# Side-chain replacements in a minibinder against a MerR family regulator

The target is a bacterial MerR family transcriptional regulator.

Target sequence: MREFETTSLSAQIVDENMEFTLVELSRVSGASEEEITLWVAEGALEPKGAAPQEWRFSGASLRRVRTACRLTRDLQINAPGIALALDLLDEIEALRKRAGRQHDH

Starting minibinder sequence: HRAAIRRLREALESGDVERVRRAQRELIRIAGELSEEARRLVEAVFRRVPPEELVEFGRRAAQ

This is the structural model for those sequences.
Amino acid sequence: MREFETTSLSAQIVDENMEFTLVELSRVSGASEEEITLWVAEGALEPKGAAPQEWRFSGASLRRVRTACRLTRDLQINAPGIALALDLLDEIEALRKRAGRQHDH
Amino acid sequence: HRAAIRRLREALESGDVERVRRAQRELIRIAGELSEEARRLVEAVFRRVPPEELVEFGRRAAQ
Repeated sequence: MREFETTSLSAQIVDENMEFTLVELSRVSGASEEEITLWVAEGALEPKGAAPQEWRFSGASLRRVRTACRLTRDLQINAPGIALALDLLDEIEALRKRAGRQHDH
Repeated sequence: HRAAIRRLREALESGDVERVRRAQRELIRIAGELSEEARRLVEAVFRRVPPEELVEFGRRAAQ
């Protein structure tokens, strides 16, 4: 009788401590490693780690990278402008969440 | 640009529509120093979320 390995350990994708290396973030997001590196240099992304090989990105970084990709490709905004745009959009979204929590209307 | 974002947040917390308008204009100017495309994006965002609406959000959040 053959024994088959289970894939239950694939649950390593649990949402707790979800972190991506540069290569992983690039693969999941579709952005190039060069693009992500540039956005880190401009402050649009703030990974842990001192050097690109050591960087670890949160799941929130994935959302920011996806937005950055769309802005770059659709609107041709340069990297400093991307950093500003992401911060502005985050601020507006945070404000809307705070206002919505007080009322559902 | 972070200082400009912070000034916008502070203006919204104050509830003063004129402070919000000034902060918005400052952000548009700063975006334009980065690129024309960045300026156009920031202007489009503020056109869809005018200062009166932003102040209303701030009042709700402060309660």

Every structure here, and every verdict on whether binding rises, falls or holds, is computed rather than measured.

## Round 1

Q: Binder E37, in helix 3, lies against target Q76 and I77, while binder R60, in helix 4, meets target A99. How does E37I/R60P alter the interaction?

A: The predicted interaction is greatly diminished, and the starting design remains the current lead. No reliable bound structure emerges. Proline probably disrupts helix 4, although the two replacements cannot be separated.

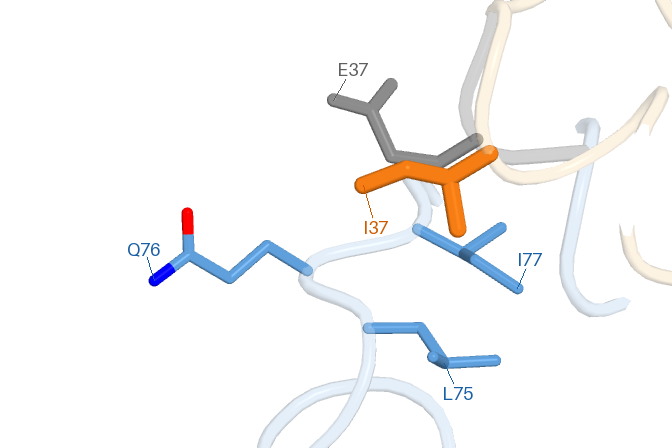
E37I, with the old side chain gray, the new one orange, and target L75, Q76 and I77 blue. These views use one predicted model apiece and draw its polar contacts as dashes; the text goes by what most predictions agree on, which may be fewer bonds.

## Round 2

Q: Binder H1, in the opening loop, touches target A83, L84 and D87, hydrogen-bonding to the last. Binder R60 meets target A99. Does H1P/R60H weaken binding?

A: Yes, it is predicted to, so the lead stands. The binder's placement becomes uncertain, and either replacement could be responsible.

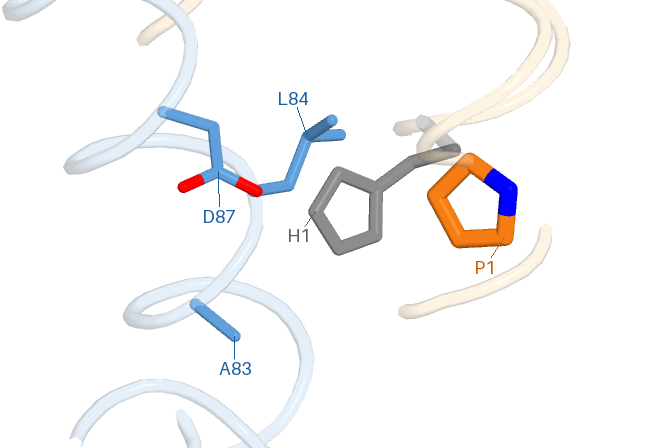
H1P beside target A83, L84 and D87.

## Round 3

Q: Binder R2, in helix 1, forms a salt bridge with target E46. Is binding diminished in the R2E variant?

A: Yes, computed binding is diminished, and R2E is dropped. The complex cannot be modelled with confidence, but glutamate would plausibly repel the acidic partner that arginine attracts.

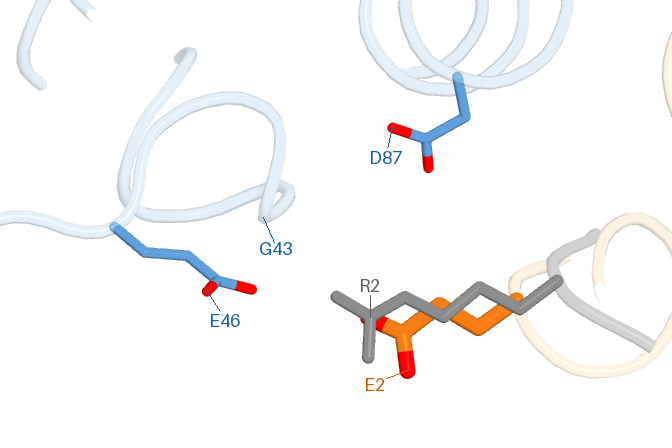
R2E with target G43, E46 and D87.

## Round 4

Q: Binder R9, in helix 1, rests against target E91 in a salt bridge. Binder R59, in helix 4, has no consistent target contact. What does R9E/R59Y do to the interaction?

A: It diminishes the predicted interaction, and neither replacement is kept. No dependable arrangement emerges. Placing a negative charge opposite target E91 is the likelier cause, though R59Y may contribute.

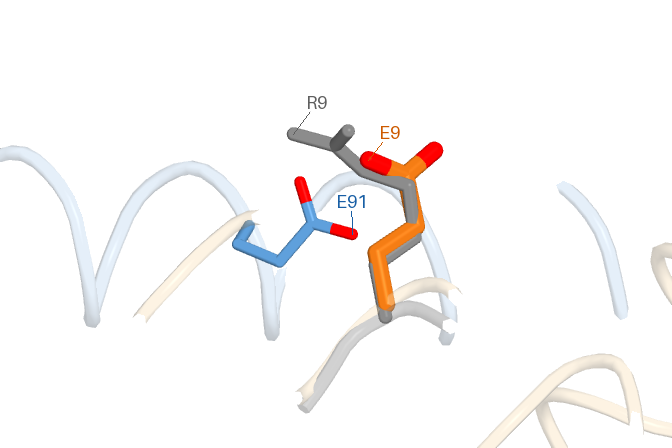
R9E with target E91.

## Round 5

Q: Binder L34, in helix 2, touches target P80, G81 and L84, and its backbone hydrogen-bonds to target N78. Does L34R weaken binding?

A: No, predicted binding looks about the same, and the lead keeps leucine. Arginine preserves those contacts and adds a hydrogen bond to the backbone of target P80, while binder I5 loses touch with target L84. Gain and loss may cancel.

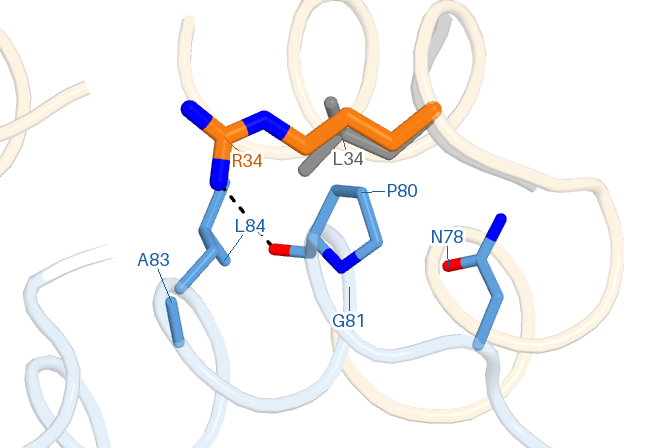
L34R among target N78, P80, G81, A83 and L84.

## Round 6

Q: Binder L41, in helix 3, sits against target L71 and I77. Is binding diminished in the L41F variant?

A: No, predicted binding is enhanced, and this variant becomes the current lead. Phenylalanine retains both contacts and also reaches target L75, A85 and L89. The larger ring appears to fill a hydrophobic pocket that leucine only partly occupies.

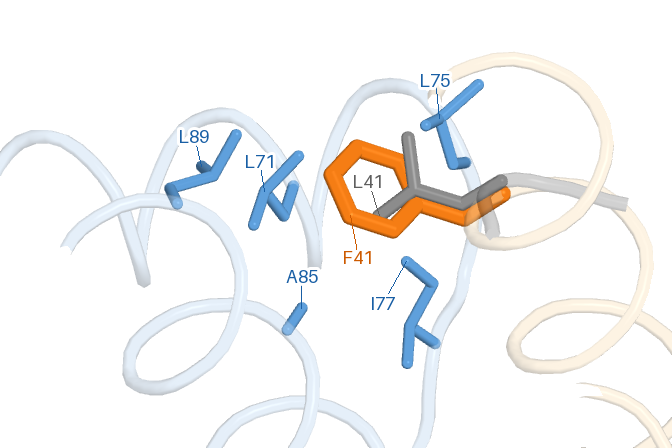
L41F among target L71, L75, I77, A85 and L89.

## Round 7

Q: Binder F57, in helix 4, lies across target L95, R96 and A99. How does F57L change the interaction?

A: The modelled interaction is enhanced, so F57L joins L41F in the lead. Here leucine touches only target L95, and the contacts do not explain the gain. Perhaps a smaller hydrophobic side chain fits more comfortably against this target helix.

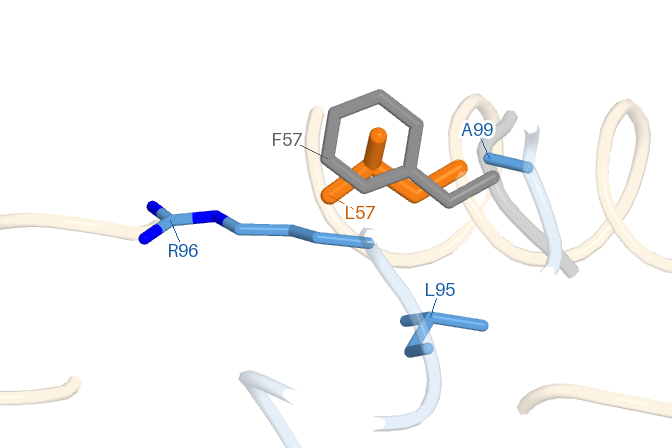
F57L beside target L95, R96 and A99.

## Round 8

Q: Binder E37 touches target Q76 and I77, and binder F41 occupies the hydrophobic pocket. Does E37Y/F41N weaken binding?

A: Yes, predicted binding falls sharply, and the lead is unchanged. The binder has no convincing placement. A small polar asparagine probably leaves the pocket underfilled, but its effect is not isolated from that of E37Y.

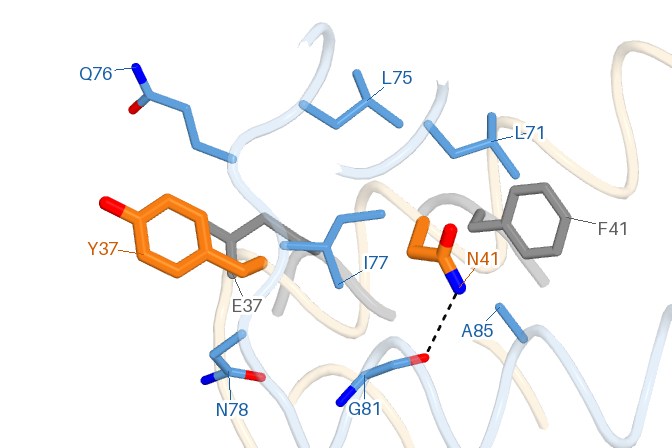
E37Y/F41N with target L71, L75, Q76, I77, N78, G81 and A85.

## Round 9

Q: Binder A31, in helix 2, only grazes target L84. Is binding diminished with A31V?

A: Yes, it is expected to be, and alanine stays. Valine presses against target L84, but binder I5 and L34 both lose that contact, and L34 also parts from target G81. The extra bulk seems to displace its neighbours.

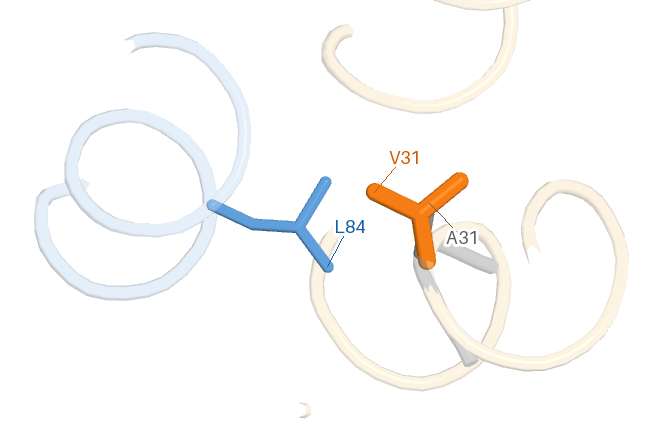
A31V beside target L84.

## Round 10

Q: Binder L34 covers target P80, G81 and L84, with its backbone bonded to target N78. How does L34Y affect the interaction?

A: It leaves the predicted interaction essentially unaltered and is not carried forward. Tyrosine makes the same contacts, although binder S35 loses a hydrogen bond to target N78. Since arginine is also tolerated, this position may depend more on its backbone and a sizeable side chain than on specific chemistry.

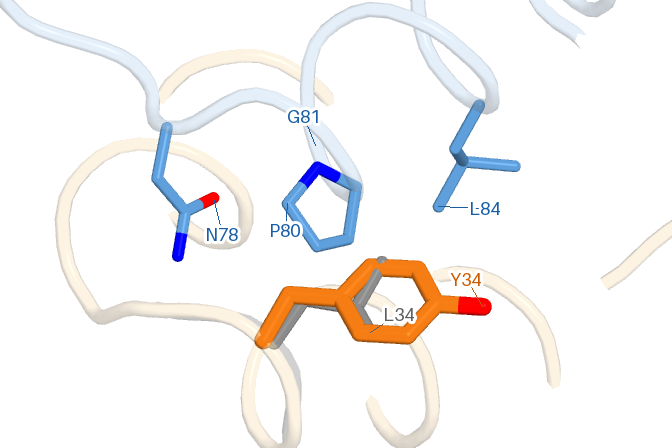
L34Y with target N78, P80, G81 and L84.

## Round 11

Q: Binder A31 makes only glancing contact with target L84. Does A31N weaken binding?

A: Yes, modelled binding is much weaker, so the lead stands. Asparagine settles against target L84, while binder H1 loses target A83, binder L34 loses target G81, and binder S35 loses its hydrogen bond to target N78. Crowding is again likely, perhaps worsened by setting a polar amide against leucine.

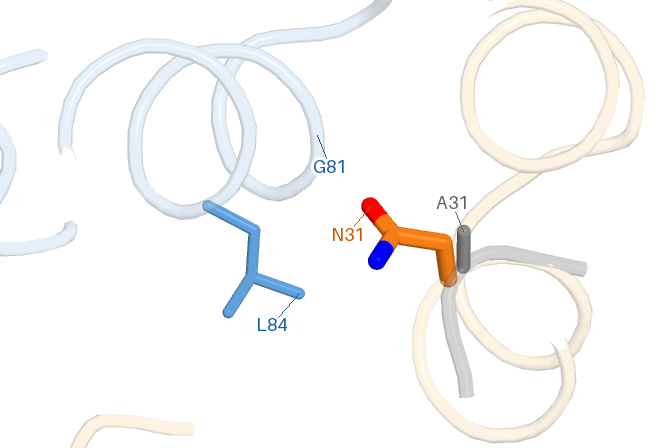
A31N with target G81 and L84.

## Round 12

Q: In the current lead, binder R2 forms salt bridges with target E46 and D87 and a hydrogen bond to the backbone of target G43. Binder F41 contacts target L71, L75, I77, A85 and L89. Is binding diminished in the R2N/F41Y variant?

A: No, computed binding is enhanced, and both replacements enter the lead. Tyrosine keeps the same pocket partners, while asparagine merely brushes target D87. These contacts do not account for the gain, and neither replacement can be credited alone. The arginine's salt bridges appear dispensable here, suggesting that R2E suffers mainly from repulsion.

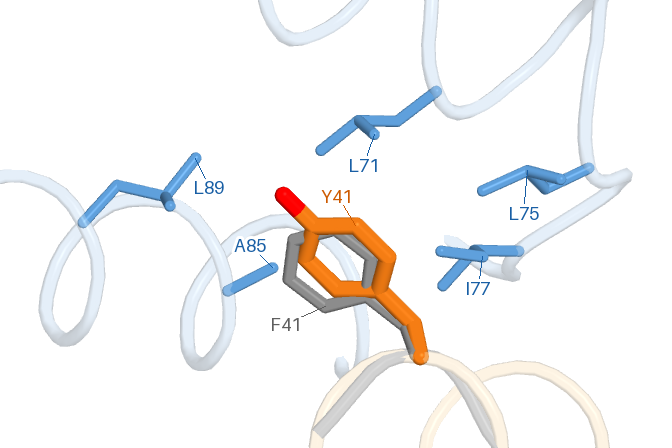
F41Y among target L71, L75, I77, A85 and L89.

## Round 13

Q: Binder L12, in helix 1, scarcely reaches target L95. How does L12I alter the interaction?

A: The predicted interaction is enhanced, and the lead takes on L12I. Isoleucine sits against target L95, and binder L57 gains contact with target R96. Moving the side chain's branch point may let helices 1 and 4 settle more closely on the target.

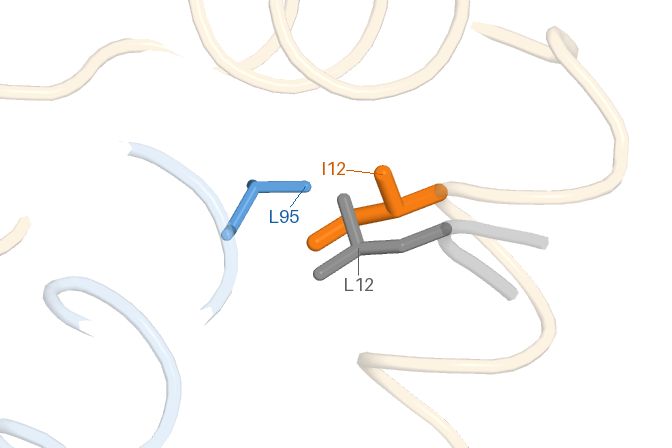
L12I beside target L95.

## Round 14

Q: In helix 4, binder L57 now touches target L95, R96 and A99, and binder A61 touches target R98 and A99. Does L57Q/A61I weaken binding?

A: Yes, it does in the prediction, and both are set aside. Glutamine retains only target L95, while isoleucine adds that residue to alanine's contacts. Lost hydrophobic packing at position 57 or crowding at position 61 could explain the decline.

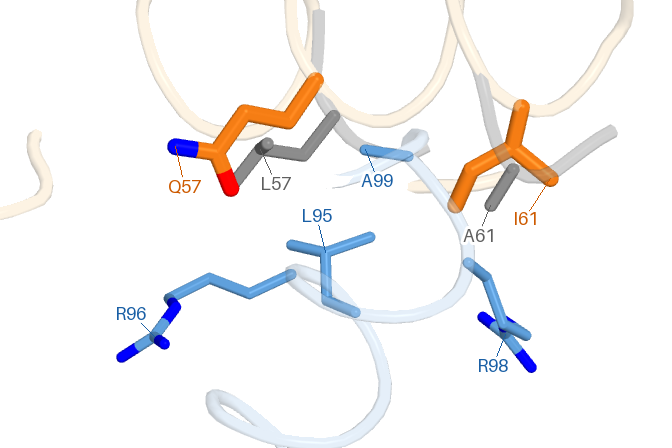
L57Q/A61I with target L95, R96, R98 and A99.

## Round 15

Q: Binder H1 now rests on target L84 alone. Is binding diminished in the H1V variant?

A: No, predicted binding is essentially undiminished, though no better, so histidine stays. Valine makes no lasting contact with the target, which suggests that this terminal position contributes little.

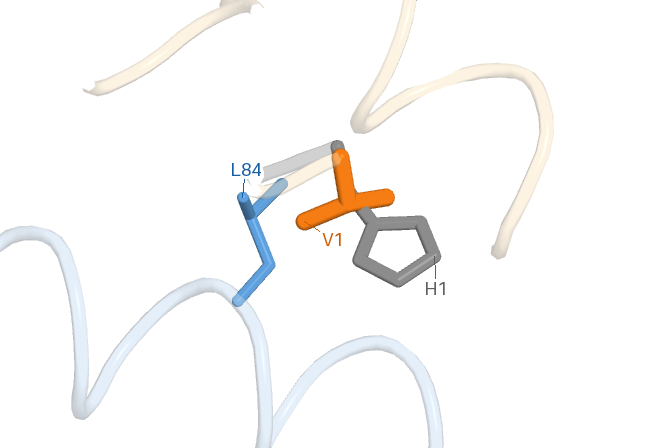
H1V with target L84.

## Round 16

Q: Binder V49, in a loop, lightly brushes target I92 and R96. What does V49E do to the interaction?

A: It leaves the computed interaction about the same, and the lead keeps valine. Glutamate lies against target I92 and forms a salt bridge with target R96. The cost of stripping water from the charges may offset their attraction.

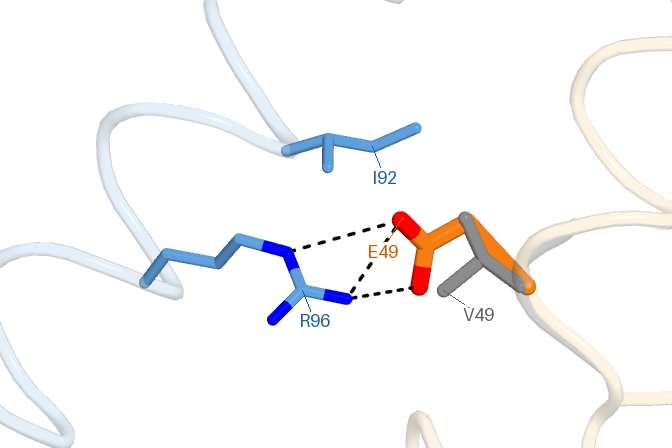
V49E beside target I92 and R96.

## The resulting design

The best design overall carries R2N/L12I/L41Y/F57L and is predicted to bind far better than the start, with a confidently modelled interface.

Final sequence: HNAAIRRLREAIESGDVERVRRAQRELIRIAGELSEEARRYVEAVFRRVPPEELVELGRRAAQ

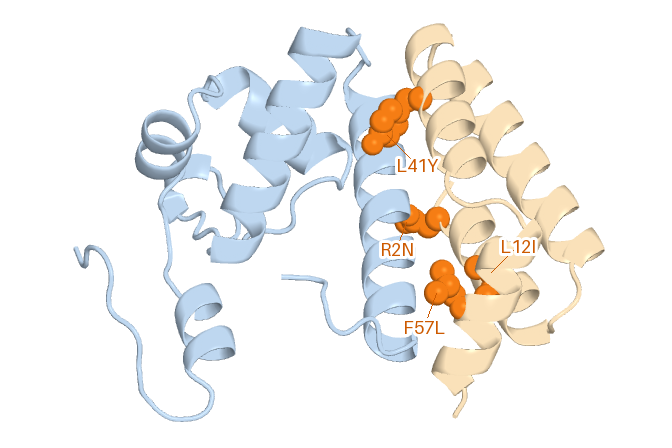
The whole final complex, with the target pale blue, the binder pale orange, and side chains that differ from the start as orange spheres.

## What this target wants from a binder

The predictions favor well-fitted hydrophobic packing. Binder position 41 prefers an aromatic ring in the pocket formed by target L71, L75, I77, A85 and L89. Near target L95, the binder does well with medium-sized aliphatic side chains, isoleucine at 12 and leucine at 57. Binder V42, V45 and F46 cover target L88, and binder I5 meets target L84, D87 and E91, although no round varies these positions.

Among the polar contacts, the backbone of binder L34 and the adjoining S35 hydrogen-bond to target N78, and position 34 accepts leucine, arginine or tyrosine. Binder R9 pairs with target E91 and seems worth keeping, as do binder E37 and R60, though each is changed only alongside another replacement.

The predictions favor keeping binder position 31 small and avoiding a negative charge at position 2. Less certainly, they argue against an acid at 9, a small polar residue at 41, glutamine at 57 and proline within helix 4. An added hydrogen bond at 34 or salt bridge at 49 brings no clear predicted gain, so a new contact counts only together with what it costs.